Engineer: The target is a PIN domain nuclease from Bacteroidota.

Target sequence: MQRNLLDTHTLLWFLSGSEDLSTQARNCIEADGAANFVSIASLWEMAIKVSLGKLELRSSLNHIYGQIAANGFEVLPVTFEDTLVVSTLPFHHRDPFDRIIIAQTINGGLTLISKDQHVSSYNVKQLW

Starting minibinder sequence: GNGMTAEEVLELQRELLEEYMSPENAENVLKYEKMMKGDEEEKAMVLYFLYKMLKPYLEEQAQ

Predicted complex (target, then binder):
């Protein structure tokens, strides 16, 4: 059974039906029996960047939250074990949201659905 | 940690988040953090770690 963690861009592309989401990524997310997760870090990222004028959403954060639930995605909180991993990650990324997402991927044994080229620098299973 | 309770750390995070998002959005994010598993001391450690990591990043982004 595929257990996916969607990064923030993947989530937004999926919810909007964007052609920027690859066919392979869409098939993985939509596969029967797939478990799809979204990090709490993505919720922080979206809300903050909208407030800073660095991200425009066509809908409110509440609506996106409803879409996450409607698609059967589960939001992952940060665990103590995640913080231990974050503290040891190489600094290929300085963005704390990405670092949290990488840590959760590692600790959960998840597949990270992400286009981000810098993810390949970590020892994680990535799909795009 | 400095011995702060989970409740005290949540208030620090609320204050930080409200600088960078609407009160409604901050409440929605904090709702998920209240669903964390673990005893109160463990939760406080996780929440304080997140606060310490995010605060300087957010202050830098607002510059």
């Amino acid at each position: 059974m595929q257990r996916n963690l969607l990064d923030t861009h993947t989530l937004l592309w999926f919810l909007s039906g964007s052609e920027d989401l690859s066919t392979q990524a869409r098939n993985c997310i939509e596969a029967d029996g797939a478990a799809n997760f979204v990090s709490i870090a993505s919720l922080w990222e979206m809300a903050i960047k909208v407030s800073l004028g660095k991200l425009e959403l066509r809908s409110s954060l509440n609506h996106i939250y409803g879409q996450i639930a409607a698609n059967g995605f589960e939001v992952l909180p940060v665990t103590f074990e995640d913080t231990l991993v974050v503290s040891t990650l190489p600094f290929h990324h300085r963005d704390p949201f990405d670092r949290i997402i990488i840590a959760q991927t590692i600790n959960g044994g998840l597949t990270l659905i992400s286009k981000d080229q810098h993810v390949s620098s970590y020892n994680v299973k990535q799909l795009w | 940690g400095n011995g702060m309770t989970a409740e005290e750390v949540l208030e620090l995070q609320r204050e930080l988040l409200e600088e960078y998002m609407s009160p409604e959005n901050a409440e929605n994010v904090l709702k998920y953090e209240k669903m964390m598993k673990g005893d109160e001391e463990e939760k406080a450690m996780v929440l304080y770690f997140l606060y310490k990591m995010l605060k300087p990043y957010l202050e830098e982004q607002a510059q």

Analyst: The structures and binding effects here are all model predictions, so experiments might show something different.

Engineer: What does L58H do in the binder's third helix?

Analyst: Predicted affinity decreases sharply. L58 rests against target I48, whereas the histidine variant cannot be placed reliably on the target. A polar ring is probably a poor partner for that hydrocarbon side chain.

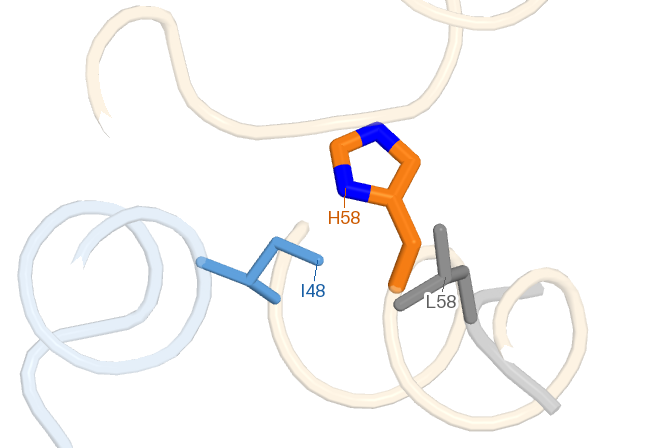
L58H is overlaid on the earlier pose near target I48, with the old side chain gray, the new one orange and the target's residues blue. Dashes in these pictures mark polar contacts in a single prediction; the text counts only contacts that most of the models share.

Engineer: And M21W, in the loop after the binder's first helix?

Analyst: Predicted affinity is far lower. Methionine lies against target A47 and I48, and with tryptophan the binding arrangement becomes uncertain. Both are hydrophobic, so the likely problem is fitting a broad, rigid ring where a flexible chain sits.

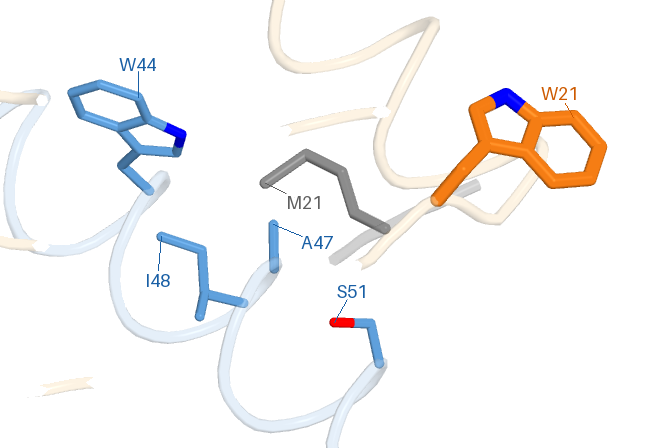
M21W is shown with target W44, A47, I48 and S51.

Engineer: How does E24F fare in the second helix?

Analyst: It gives a large decrease in predicted affinity. E24 hydrogen bonds to target N62, which a phenylalanine side chain cannot do. Losing that polar partner may be the cause, though the variant yields no dependable complex to inspect.

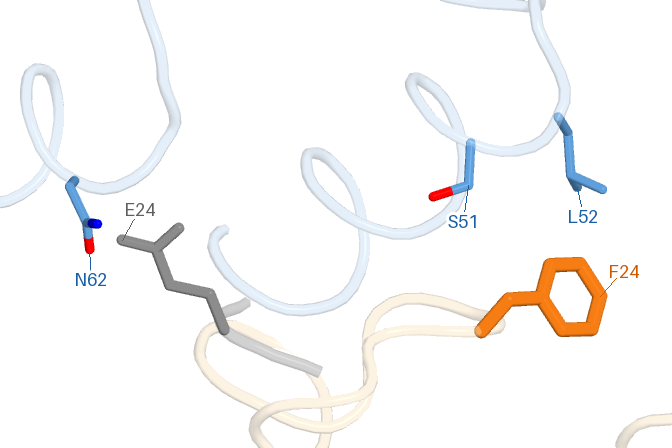
E24F is overlaid on the earlier pose beside target S51, L52 and N62.

Engineer: What about E42I in the third helix?

Analyst: Predicted affinity is much lower. E42 touches target F80 and sits near the like charge of target E81. Isoleucine might be expected to relieve that repulsion, yet the variant has no clear placement. The contacts don't explain this result.

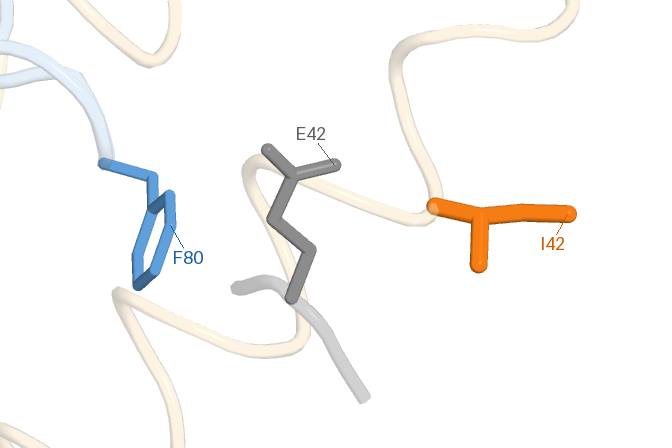
E42I appears on the earlier pose next to target F80.

Engineer: Further along that helix, what happens with Y57Q?

Analyst: Predicted affinity decreases steeply. Tyrosine lies against target P96 and F97, while glutamine leaves the complex unresolved. Proline and phenylalanine both pair well with aromatic rings, which suggests that the flat face of tyrosine matters.

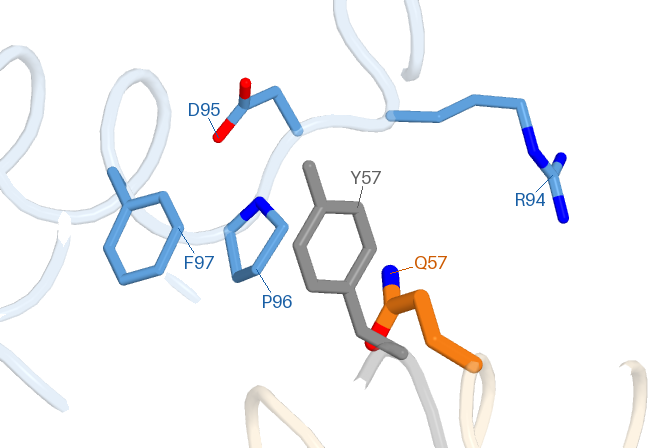
Y57Q is overlaid on the earlier pose with target R94, D95, P96 and F97.

Engineer: What does M36E do in the loop after the second helix?

Analyst: It makes predicted affinity far lower. M36 only grazes target P77 and V78, but the glutamate variant has no trustworthy binding position. Even a light contact may be a costly place for a charge when its neighbors are nonpolar.

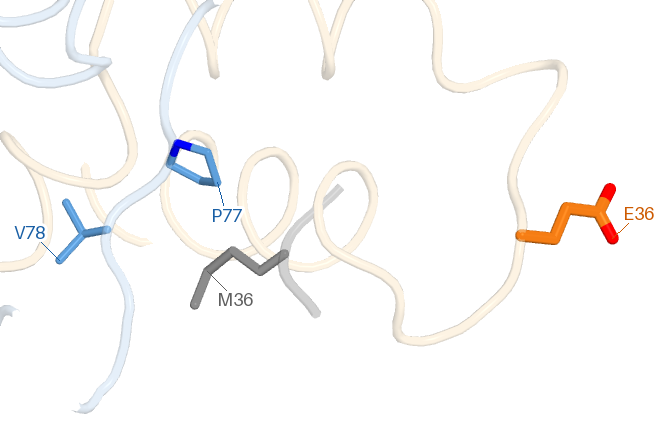
M36E appears on the earlier pose beside target P77 and V78.

Engineer: How about F49K in the third helix?

Analyst: Predicted affinity decreases greatly, so the starting design is still the parent sequence. F49 sits against target T83 and V86, and lysine gives no reliable complex. Burying its charge against that uncharged patch is probably unfavorable.

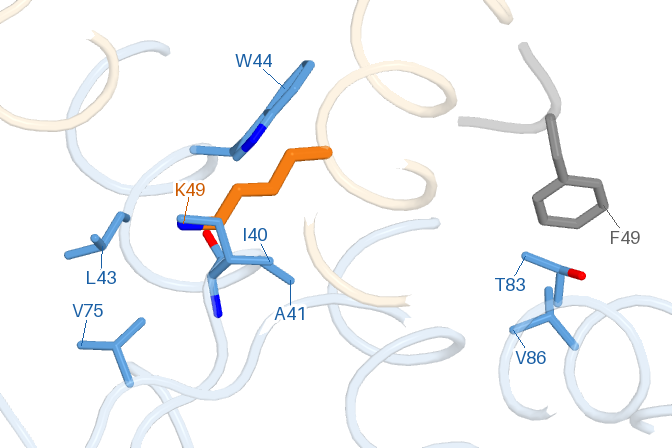
F49K is overlaid on the earlier pose among target residues including W44, T83 and V86.

Engineer: And F49M at the same position?

Analyst: Predicted affinity is far higher, and this becomes the parent sequence. Methionine keeps the contact with target T83 but gives up V86, and the binder shifts. Binder M21 and N25 now meet target S51, and binder V29 reaches target A47. Meanwhile, binder M21 leaves target A47, and binder Y20 loses its contact with target I48 and its backbone hydrogen bond to target S51.

Methionine is nonpolar, unlike lysine, and more flexible than phenylalanine. That may let the whole interface settle differently, so the benefit need not be local.

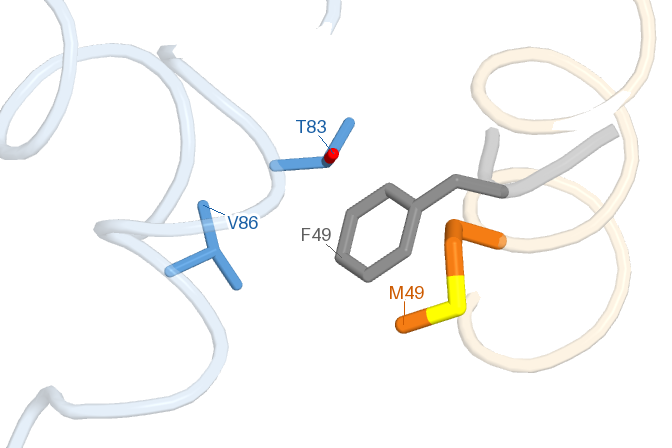
F49M is shown with target T83 and V86.

Engineer: With F49M carried forward, what does M35V do in the second helix?

Analyst: Predicted affinity is much lower. M35 reaches target I40, while the valine variant cannot be positioned with confidence. Valine may be too short, and its branching next to the backbone is also less suited to a helix.

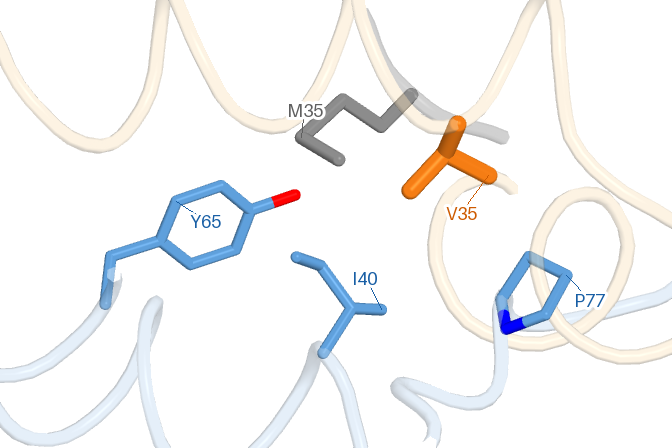
M35V is overlaid on the earlier pose near target I40, Y65 and P77.

Engineer: What comes of Y32L in the same helix?

Analyst: Predicted affinity is about unchanged, and the parent sequence keeps tyrosine. Y32 contacts target I40, L43, A47 and L61, whereas leucine contacts target L43 and Y65. Elsewhere, binder V46 gains target T79 and binder L54 gains target I48. These changes may offset one another, and the aromatic ring appears dispensable here.

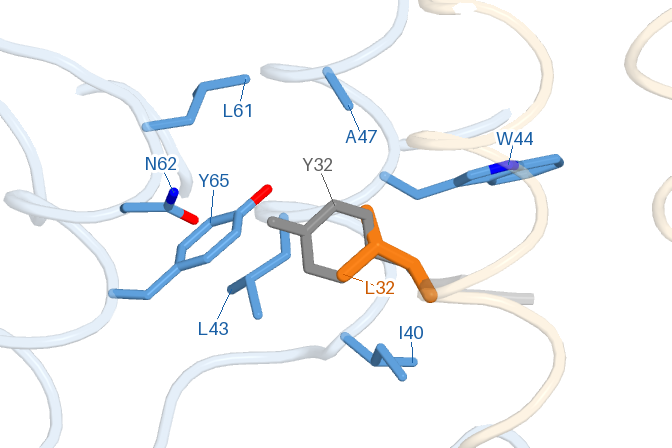
Y32L is shown among target residues including I40, L43, A47, L61 and Y65.

Engineer: Back in the third helix, how does L58G fare?

Analyst: Predicted affinity decreases sharply. In the parent sequence, L58 now leans on target L52, and with glycine the binding mode is uncertain. Glycine removes the side chain and can loosen a helix. Together with the histidine trial, this suggests a need for nonpolar bulk here.

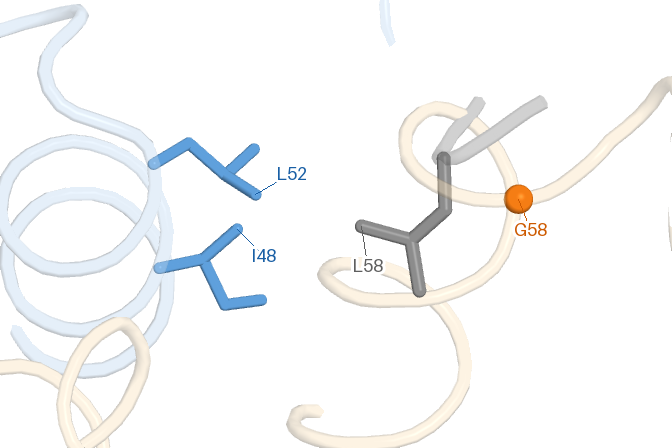
L58G appears on the earlier pose with target I48 and L52.

Engineer: What about V46Y, also in the third helix?

Analyst: The result is far lower predicted affinity. Valine nestles among target V78, F80 and T83, and no convincing complex emerges with tyrosine. The space probably cannot accommodate such a large ring.

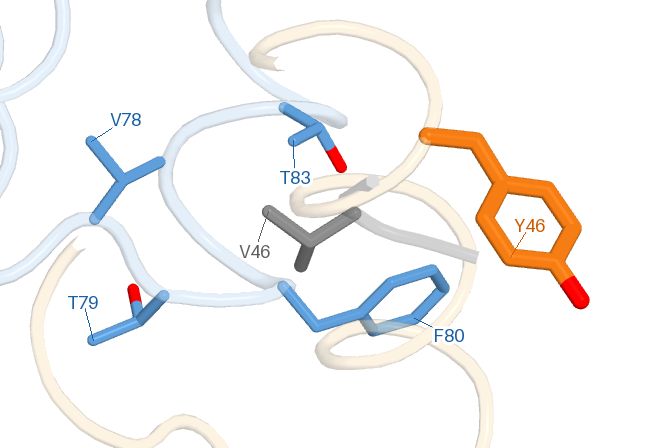
V46Y is overlaid on the earlier pose among target V78, T79, F80 and T83.

Engineer: And M53E in that helix?

Analyst: Predicted affinity increases, so M53E joins F49M in the parent sequence. Methionine touches target V86, P96 and I100. Glutamate retains V86, gives up the other two and forms a salt bridge with target R99. That opposite charge plausibly explains why an acid suits this spot.

Other changes may contribute: binder M35, V46 and L54 gain contacts with target Y65, T79 and I48, respectively, while binder Q61 loses target L52.

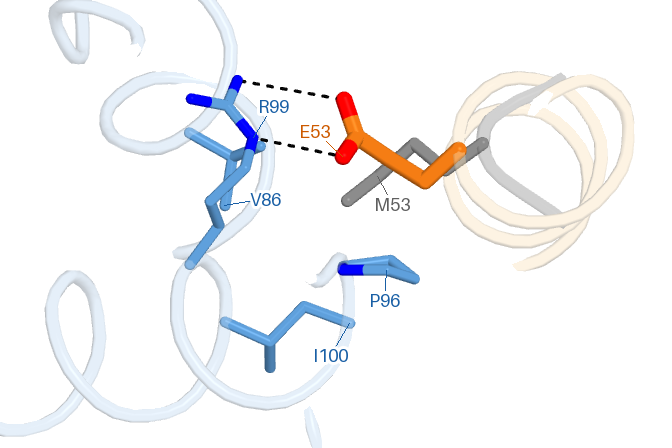
M53E is shown with target V86, P96, R99 and I100.

Engineer: What does N25S do in the second helix?

Analyst: Predicted affinity is far lower. Asparagine rests against target S51, while serine only brushes target A47 and L61. The shorter side chain seems to leave this spot underfilled, and a new contact between binder M49 and target V86 does not make up for the change.

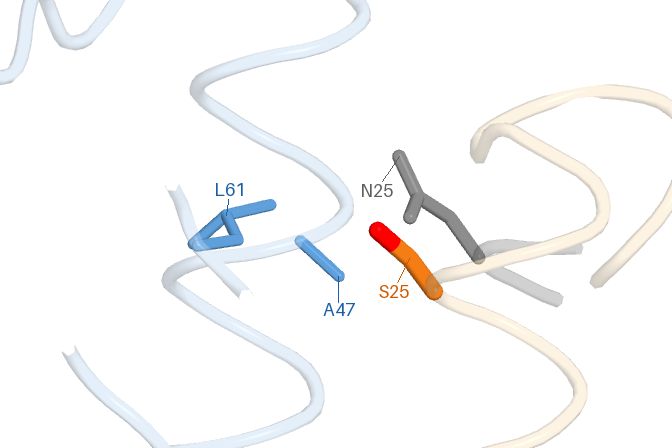
N25S is shown near target A47 and L61, with the old binder laid onto the new pose.

Engineer: One turn along, how about V29P?

Analyst: There is a large decrease in predicted affinity. V29 fits against target A47 and I48, and the proline variant has no dependable placement. Proline lacks the backbone hydrogen that a helix uses for bonding, so it may distort this stretch.

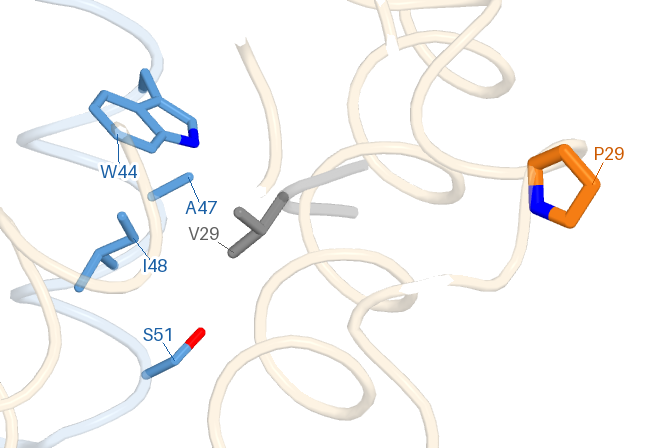
V29P is overlaid on the earlier pose beside target W44, A47, I48 and S51.

Engineer: What happens with L54H in the third helix?

Analyst: Predicted affinity ends up much lower. Leucine covers target W44 and I48, while histidine leaves the binder's position in doubt. A polar ring probably suits this hydrophobic surface poorly.

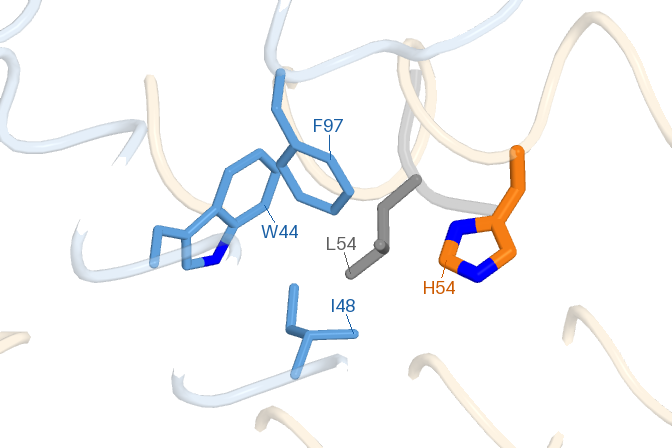
L54H appears on the earlier pose with target W44, I48 and F97.

Engineer: And L50I, a turn earlier?

Analyst: Predicted affinity decreases greatly. Both leucine and isoleucine touch target W44, so the contacts offer no explanation. Moving the branch nearer the backbone might disturb the fit or the helix, but that is conjecture.

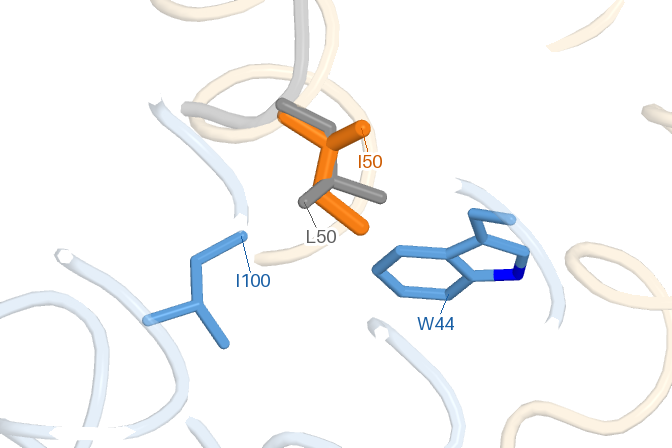
L50I is shown with target W44 and I100.

Engineer: How does Y57I fare in the same helix?

Analyst: Predicted affinity is far lower. Y57 still lies against target P96 and F97, and isoleucine gives no well-defined complex. Since neither polar glutamine nor nonpolar isoleucine replaces it, the ring's shape or reach probably matters beyond hydrophobicity alone.

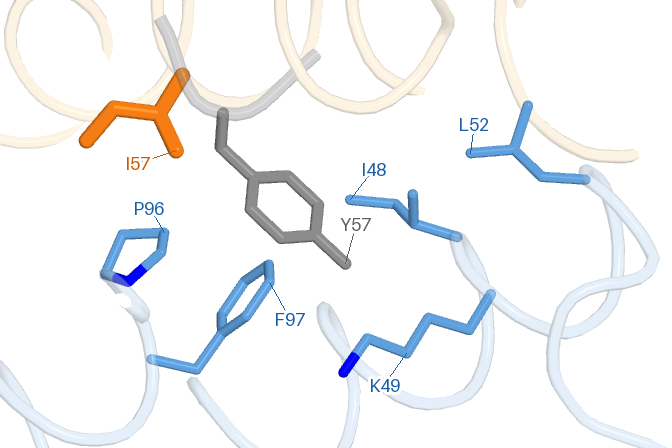
Y57I is shown with target I48, K49, L52, P96 and F97.

Engineer: Which design comes out best overall?

Analyst: F49M/M53E, with far higher predicted affinity than the starting design and a confidently modelled interface.

Final sequence: GNGMTAEEVLELQRELLEEYMSPENAENVLKYEKMMKGDEEEKAMVLYMLYKELKPYLEEQAQ

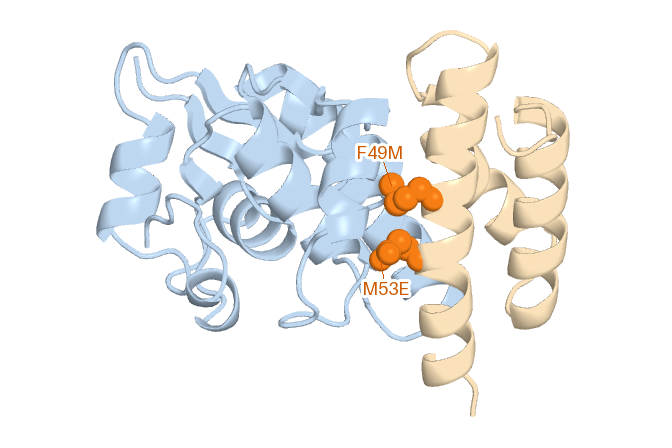
The whole final complex has the target in pale blue and the binder in pale orange, with the F49M/M53E side chains as orange spheres.

Engineer: What does this target want from a binder?

Analyst: The predictions favor a largely nonpolar face on the binder's second and third helices. Binder V29, L50 and L54 cover the target's W44, A47 and I48, and binder E33 hydrogen bonds to that tryptophan, though no trial tests this bond. Binder V46 supplies a compact side chain beside target V78 and F80, Y57 an aromatic ring against target P96 and F97, and L58 nonpolar bulk against target L52.

They also favor flexible methionine at binder position 49 and glutamate at 53, within reach of target R99. Binder position 32 accepts tyrosine or leucine. Methionine at binder positions 21, 35 and 36, asparagine at 25 and glutamate at 24 and 42 are each preferred to the one alternative tried.

The substitutions they disfavor put large rings at binder positions 21 or 46, charge against uncharged patches at 36 or 49, histidine at 54 or 58, or shorter side chains at 25 or 35. Proline at 29 and glycine at 58 also fare poorly, and even exchanging leucine for isoleucine at 50 makes predicted affinity much lower.